Interviewer: The surface this nanobody covers mixes acidic side chains with exposed hydrophobic ones, across helices and loops of a LytTR family transcriptional regulator from Lacihabitans.

The target sequence is MALKNLHIIRNIELDPEDILMFESDVNYSLIWLQNGRKLTVAKTLKQISEIVKDAPFVRVNRQVMLNAFHVKCLGDNTNKQTVELNNGVKITFSRRRAADAQNYIQKYLIN

The starting nanobody is EVQLVESGGGVVQPGGSLRLSCVASRISSSLSYMAWYRQTPGNQRDWLATISSKGTTKYADSVKGRFTVSRDNAKNTVYLQMNSLRPEDTALYYCRDPVRDYWGQGTLVTVSS

Modelled complex:
Amino acid sequence: MALKNLHIIRNIELDPEDILMFESDVNYSLIWLQNGRKLTVAKTLKQISEIVKDAPFVRVNRQVMLNAFHVKCLGDNTNKQTVELNNGVKITFSRRRAADAQNYIQKYLIN
Amino acid sequence: EVQLVESGGGVVQPGGSLRLSCVASRISSSLSYMAWYRQTPGNQRDWLATISSKGTTKYADSVKGRFTVSRDNAKNTVYLQMNSLRPEDTALYYCRDPVRDYWGQGTLVTVSS
């Protein structure tokens, strides 16, 4: 057995590799999928983090927990505190999380 | 808990090929992501390649086109096929589970005539 699917939404299995990130929206979280679909779940990022602890997700700010495997690059010419995902979305690290999150992401990010 | 054991290292001439294996044991759940690194004396370990549970791969620019990572989930094994080897590829090669942060003990590759 090679892959463990996730049960974040009742009666739906999700492959961790298909998830780009989780985004908090007040009392809900959005699940951003690689295929461009978004799902809504009534769970906090903290609750989701316990479900996905064996997959390469990392909290990068108050609103976003991203999949480190799907990071395209860290930073840009003018802002070293950002991360770009493979879909082109750019996320800013919170100042308190930046060092740990960047170190985590670097385990998966080279070229 | 998880044990990672590399094998397949040895001495090869420039231009030659080697295939490294990384066997994982004592696994209570699936191997998710696996990575290969190498290290020369006095230097940090350099990342080479990562493979996801589905077989999606990423490579360092220094090895793209020469090295190929693959996996056999039935055997809990990840492979590194190294072609067109150069003397600068001489190093101790490690596999790593980057999610759980486990390392193997390494296997030595020497490229010399």

How do they meet?

Designer: Every verdict on binding is a prediction from a modelled interface, with structures and outcomes computed rather than measured. Numbering is sequential along each chain, not by antibody convention. The binder's CDR2 loop faces target Asp15, Glu17 and Asp18 and joins CDR1 around target Phe69, while CDR3 spans target Asp54 to Pro56, Lys107 and Tyr108.

Interviewer: What happens in the first round, with Y33I, Y59F and P98V?

Designer: The calculation disfavors them. Originally, binder Tyr33 rests against target Pro56 and Phe69, binder Pro98 meets target Lys107 and Tyr108, and binder Tyr59 grazes the target's tail. The variant has no reliable placement, so losing an aromatic ring or proline's rigidity is only a possible cause.

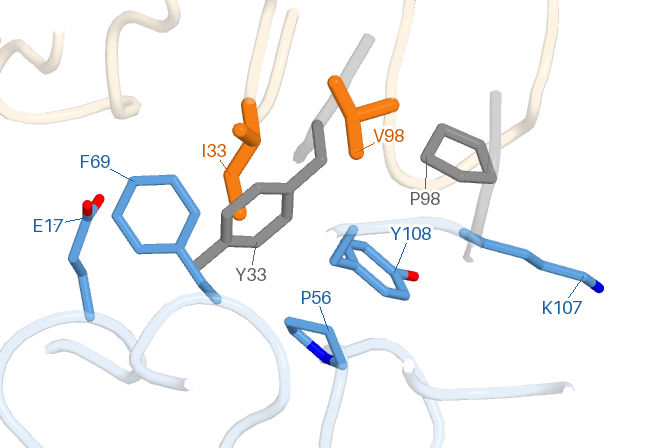
Y33I and P98V near target Pro56, Phe69 and Tyr108, with old side chains gray, new ones orange and target residues blue. Dashes in these pictures mark polar contacts in a single prediction; some don't hold up in repeat predictions, and the text doesn't count them.

Interviewer: And L31I alone?

Designer: It is predicted to be harmless, without any gain. Binder Leu31 only brushes target Ala2, and isoleucine finds no lasting contact, so little seems at stake. The starting design remains the incumbent, the best so far.

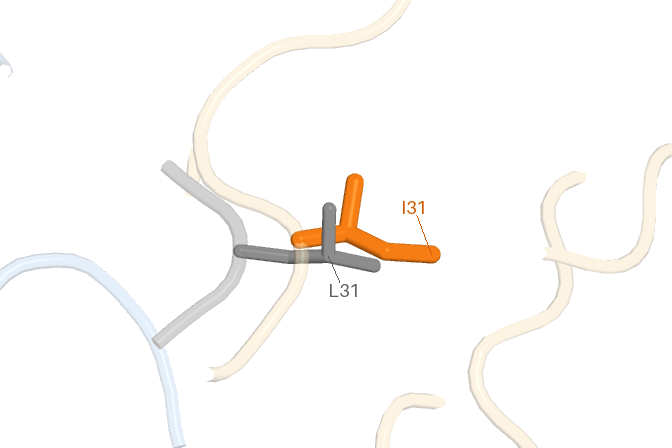
L31I, with no target residue near enough to draw.

Interviewer: What about Y33S, T50S and V99K?

Designer: The modelled interface deteriorates. Binder Tyr33 and Thr50 normally touch target Phe69, and binder Val99 covers target Asp54, Ala55 and Pro56. Smaller or charged replacements may sacrifice nonpolar contact, though their positions are uncertain.

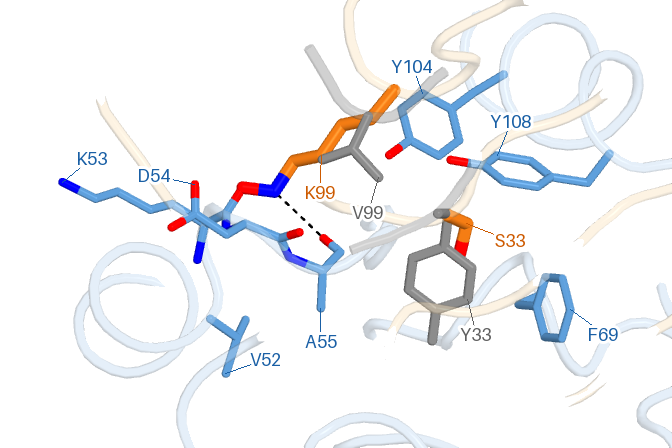
V99K and Y33S near target Asp54, Ala55 and Phe69.

Interviewer: How does S53R fare?

Designer: It is predicted to be tolerated, and the incumbent stays. Arginine keeps the serine's contact with target Leu3, reaches Pro16, hydrogen-bonds to the Lys4 backbone and forms a salt bridge with Asp15. These contacts don't explain the absence of a gain.

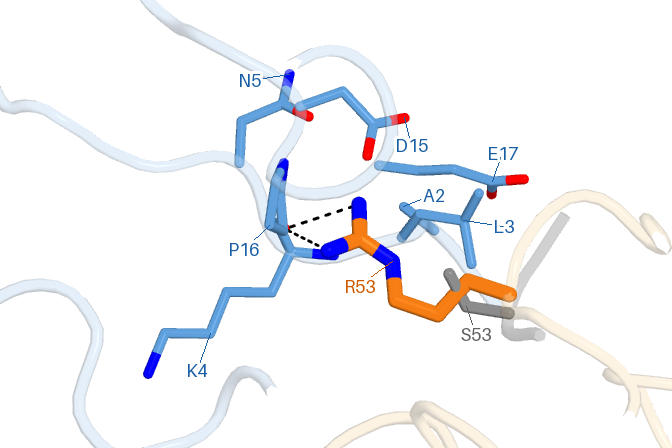
S53R beside target Leu3, Lys4, Asp15 and Pro16.

Interviewer: And next door, K54R?

Designer: The modelled interface improves, making this the incumbent. Binder Lys54 pairs with target Asp15 and Asp18, and arginine extends the salt bridges to Glu17, probably because its broad charged group spans the acidic cluster better. Elsewhere, binder Asn73 gains a hydrogen bond to the target's Met1 backbone, and binder Arg100 a salt bridge to target Asp54.

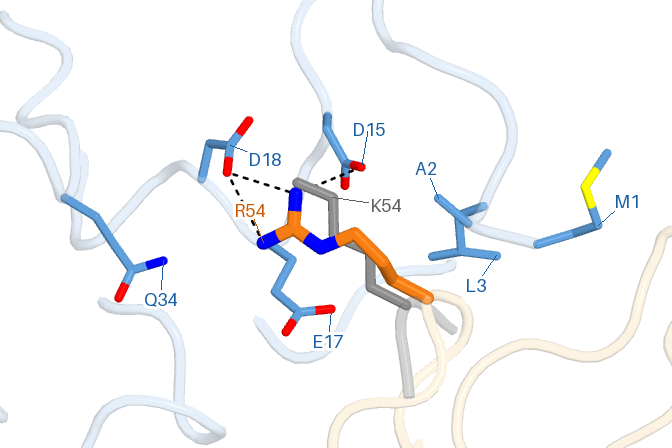
K54R beside target Asp15, Glu17 and Asp18.

Interviewer: From there, what do R54H, P98W and V99R do?

Designer: They are predicted to be very damaging. Histidine, mostly neutral, seems a poor substitute for arginine at the acidic cluster, and larger CDR3 residues might crowd target Pro56 and Tyr108. No dependable pose emerges to separate these possibilities.

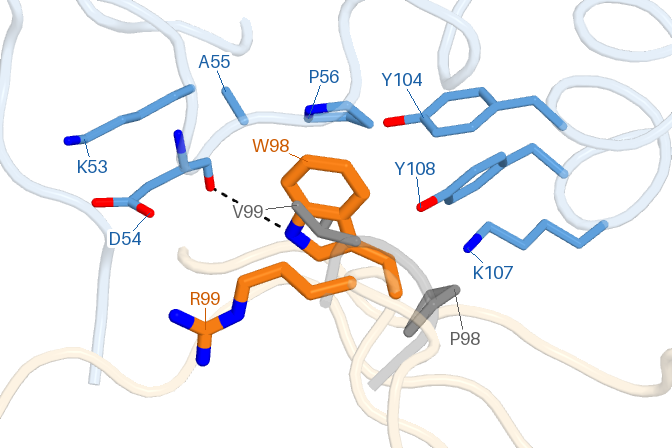
P98W and V99R near target Pro56, Lys107 and Tyr108.

Interviewer: What of R54I, T56H and D101Y?

Designer: This round is strongly disfavored by the calculation. Isoleucine cannot make the arginine's salt bridges, and binder Thr56's hydrogen bond to target Glu17 is at risk, whereas binder Asp101 only skims target Lys107. The new geometry is unresolved, but I suspect lost polar contacts.

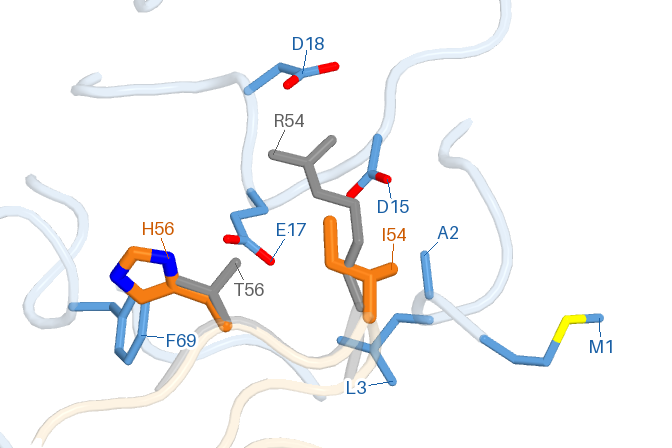
R54I and T56H laid onto the earlier design's pose, near target Asp15, Glu17 and Phe69.

Interviewer: And L31V, R96E and V99W?

Designer: The modelled interface deteriorates sharply. Binder Leu31 is peripheral, and binder Arg96 sits near the like charge of target Lys107, so glutamate looks reasonable. Tryptophan, however, may not fit the valine's place beside target Ala55. With no trustworthy placement, the cause stays open.

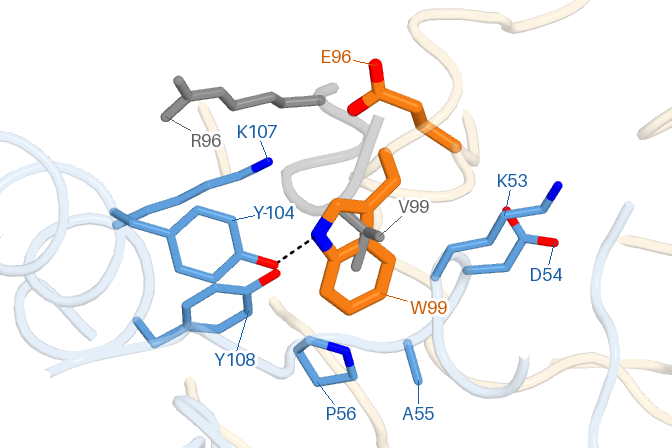
V99W and R96E near target Ala55, Pro56 and Lys107.

Interviewer: How about S30Y, S52R and V99I?

Designer: Together they are predicted to be very harmful. Binder Ser30 hardly reaches target Leu3, but binder Ser52 hydrogen-bonds to target Glu17 beside Phe69, where arginine may lack room. Isoleucine also adds bulk at the valine's site. The variant's own contacts remain uncertain.

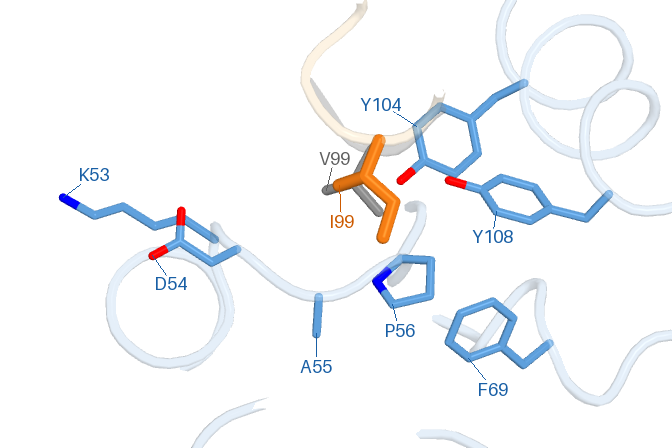
V99I near target Asp54, Ala55 and Pro56.

Interviewer: What does S53R do now that the binder carries Arg54?

Designer: The prediction is essentially unchanged, so the edit is not kept. Arginine touches target Leu3 and Lys4 instead of Ala2 and Leu3. Binder Ser32 gains a hydrogen bond to the target's Asp54 backbone while binder Asn73 loses target Met1, perhaps an even trade.

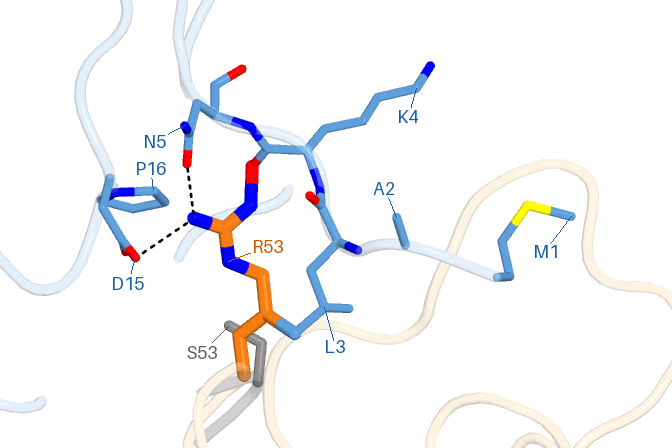
S53R beside target Ala2, Leu3 and Lys4.

Interviewer: And S30I, S53W and K58M?

Designer: The calculation heavily disfavors them. Both binder serines lie near target Leu3, while binder Lys58 leans on target Phe69 and hydrogen-bonds to its backbone. Methionine's side chain cannot donate that bond, but without a credible pose, added bulk at the serines is equally plausible.

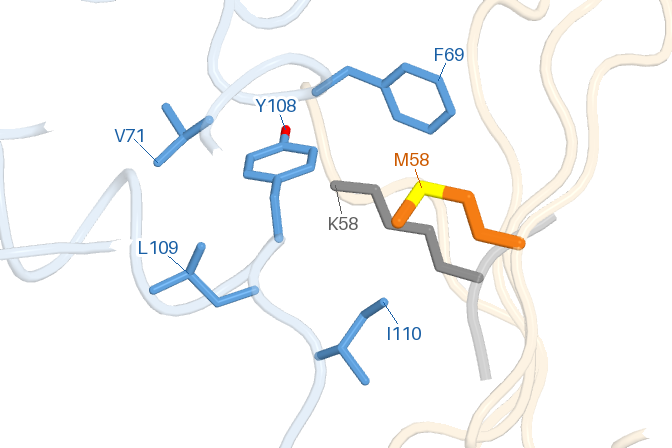
K58M near target Phe69, Tyr108 and Ile110.

Interviewer: What comes of R54H, T56V and R96K?

Designer: They are predicted to be harmful. Binder His54 hydrogen-bonds to target Asp15 and Glu17, but the salt bridges vanish. Binder Val56 retains target Phe69 while losing the bond to Glu17, and binder Lys96 still faces target Lys107's positive charge. A new bond from binder Ser53 to target Glu17 apparently cannot compensate.

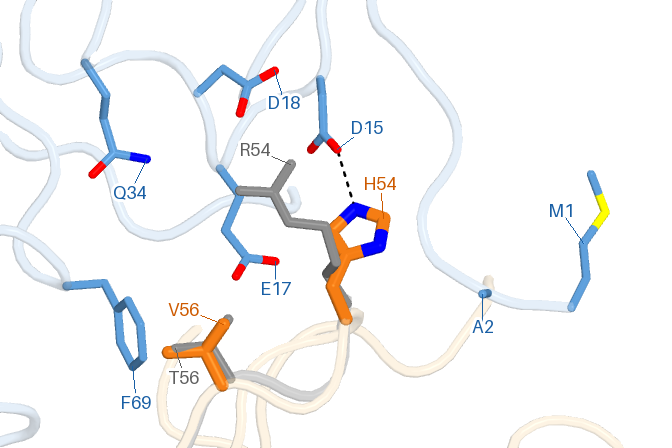
R54H and T56V beside target Asp15, Glu17, Asp18 and Phe69.

Interviewer: What about S32T, S53R and P98L?

Designer: This combination is predicted to be advantageous and becomes the incumbent. Binder Thr32 grazes target Asp54, and binder Arg53 keeps target Leu3. Binder Leu98 retains the backbone hydrogen bond to target Lys107 and adds one to Tyr108, possibly because replacing proline frees the backbone. That edit isn't isolated, so the credit stays shared.

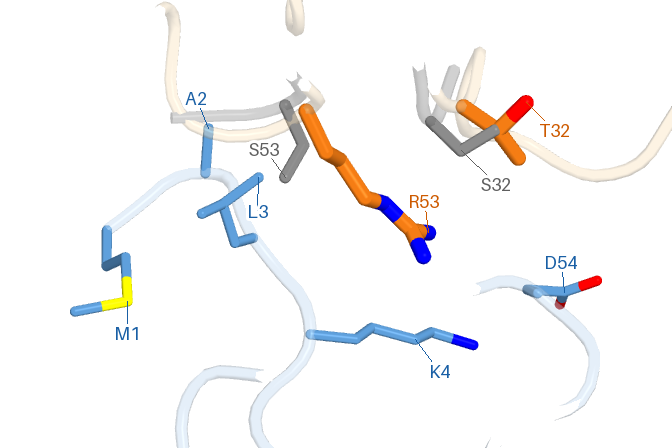
S53R and S32T near target Leu3, Lys4 and Asp54.

Interviewer: And Y33N, R53F and L98V?

Designer: The modelled interface deteriorates greatly. The incumbent's Tyr33 contacts target Pro56, Phe69 and Tyr108, a surface that small, polar asparagine probably covers poorly. The other edits alter residues facing target Leu3 and Tyr108, and no clear pose settles which matters.

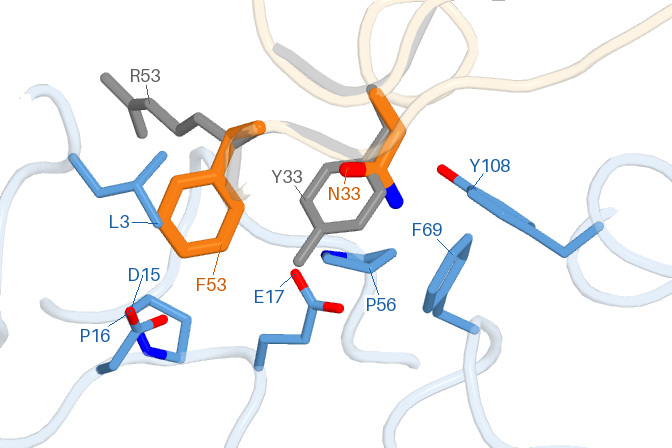
Y33N and R53F laid onto the earlier design's pose, near target Leu3, Pro56 and Phe69.

Interviewer: How do L98P, V99N and R100Y fare?

Designer: They are predicted to be severely damaging. Binder Pro98 lacks leucine's backbone bond to target Tyr108. Binder Asn99 makes only glancing contacts where valine sits against target Asp54 to Pro56, and binder Tyr100 replaces the salt bridge to target Asp54 with a hydrogen bond. CDR3 seems to loosen overall.

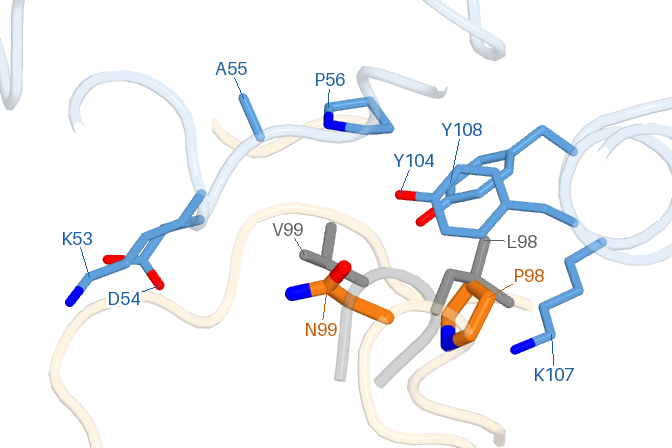
V99N and L98P near target Asp54, Pro56 and Tyr108.

Interviewer: What happens with S29E, Y33W and R100K?

Designer: The calculation favors them, and all are kept. Binder position 29 has no stable contact before or after, and binder Lys100 loses arginine's salt bridge to target Asp54. Binder Trp33 retains target Pro56, Phe69 and Tyr108 and also reaches Pro16 and Ala55. Its larger ring is a plausible contributor, though never tested alone.

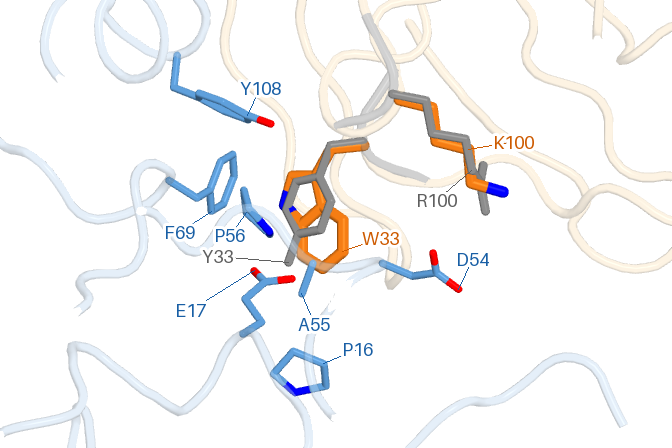
Y33W and R100K near target Pro16, Asp54, Pro56 and Phe69.

Interviewer: Which design is best overall?

Designer: This incumbent, carrying S29E, S32T, Y33W, S53R, K54R, P98L and R100K. It is predicted to be far better than the start, with a confidently modelled interface.

Its sequence is EVQLVESGGGVVQPGGSLRLSCVASRISESLTWMAWYRQTPGNQRDWLATISRRGTTKYADSVKGRFTVSRDNAKNTVYLQMNSLRPEDTALYYCRDLVKDYWGQGTLVTVSS

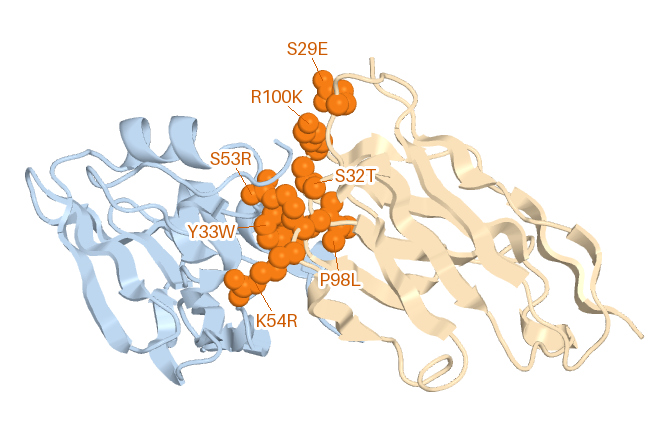
The whole final complex, with target pale blue, binder pale orange and side chains that differ from the start as orange spheres.

Interviewer: So what does this target want from a binder?

Designer: The predictions favor arginine at binder position 54 against target Asp15, Glu17 and Asp18, with the small hydroxyl side chains of binder Ser52 and Thr56 bonding to that glutamate. They favor designs with a large aromatic at binder position 33 over target Pro56 and Phe69, and with nonpolar Leu98 and Val99 against target Tyr108 and Asp54 to Pro56. Binder Lys58 bonds to the target's Phe69 backbone, and framework Trp47 covers target Ile110.

They disfavor combinations that remove the charge at binder position 54, shrink 33, or make 99 larger or polar, although grouped edits leave individual blame uncertain. Extra contacts alone, as S53R shows, need not improve predicted binding.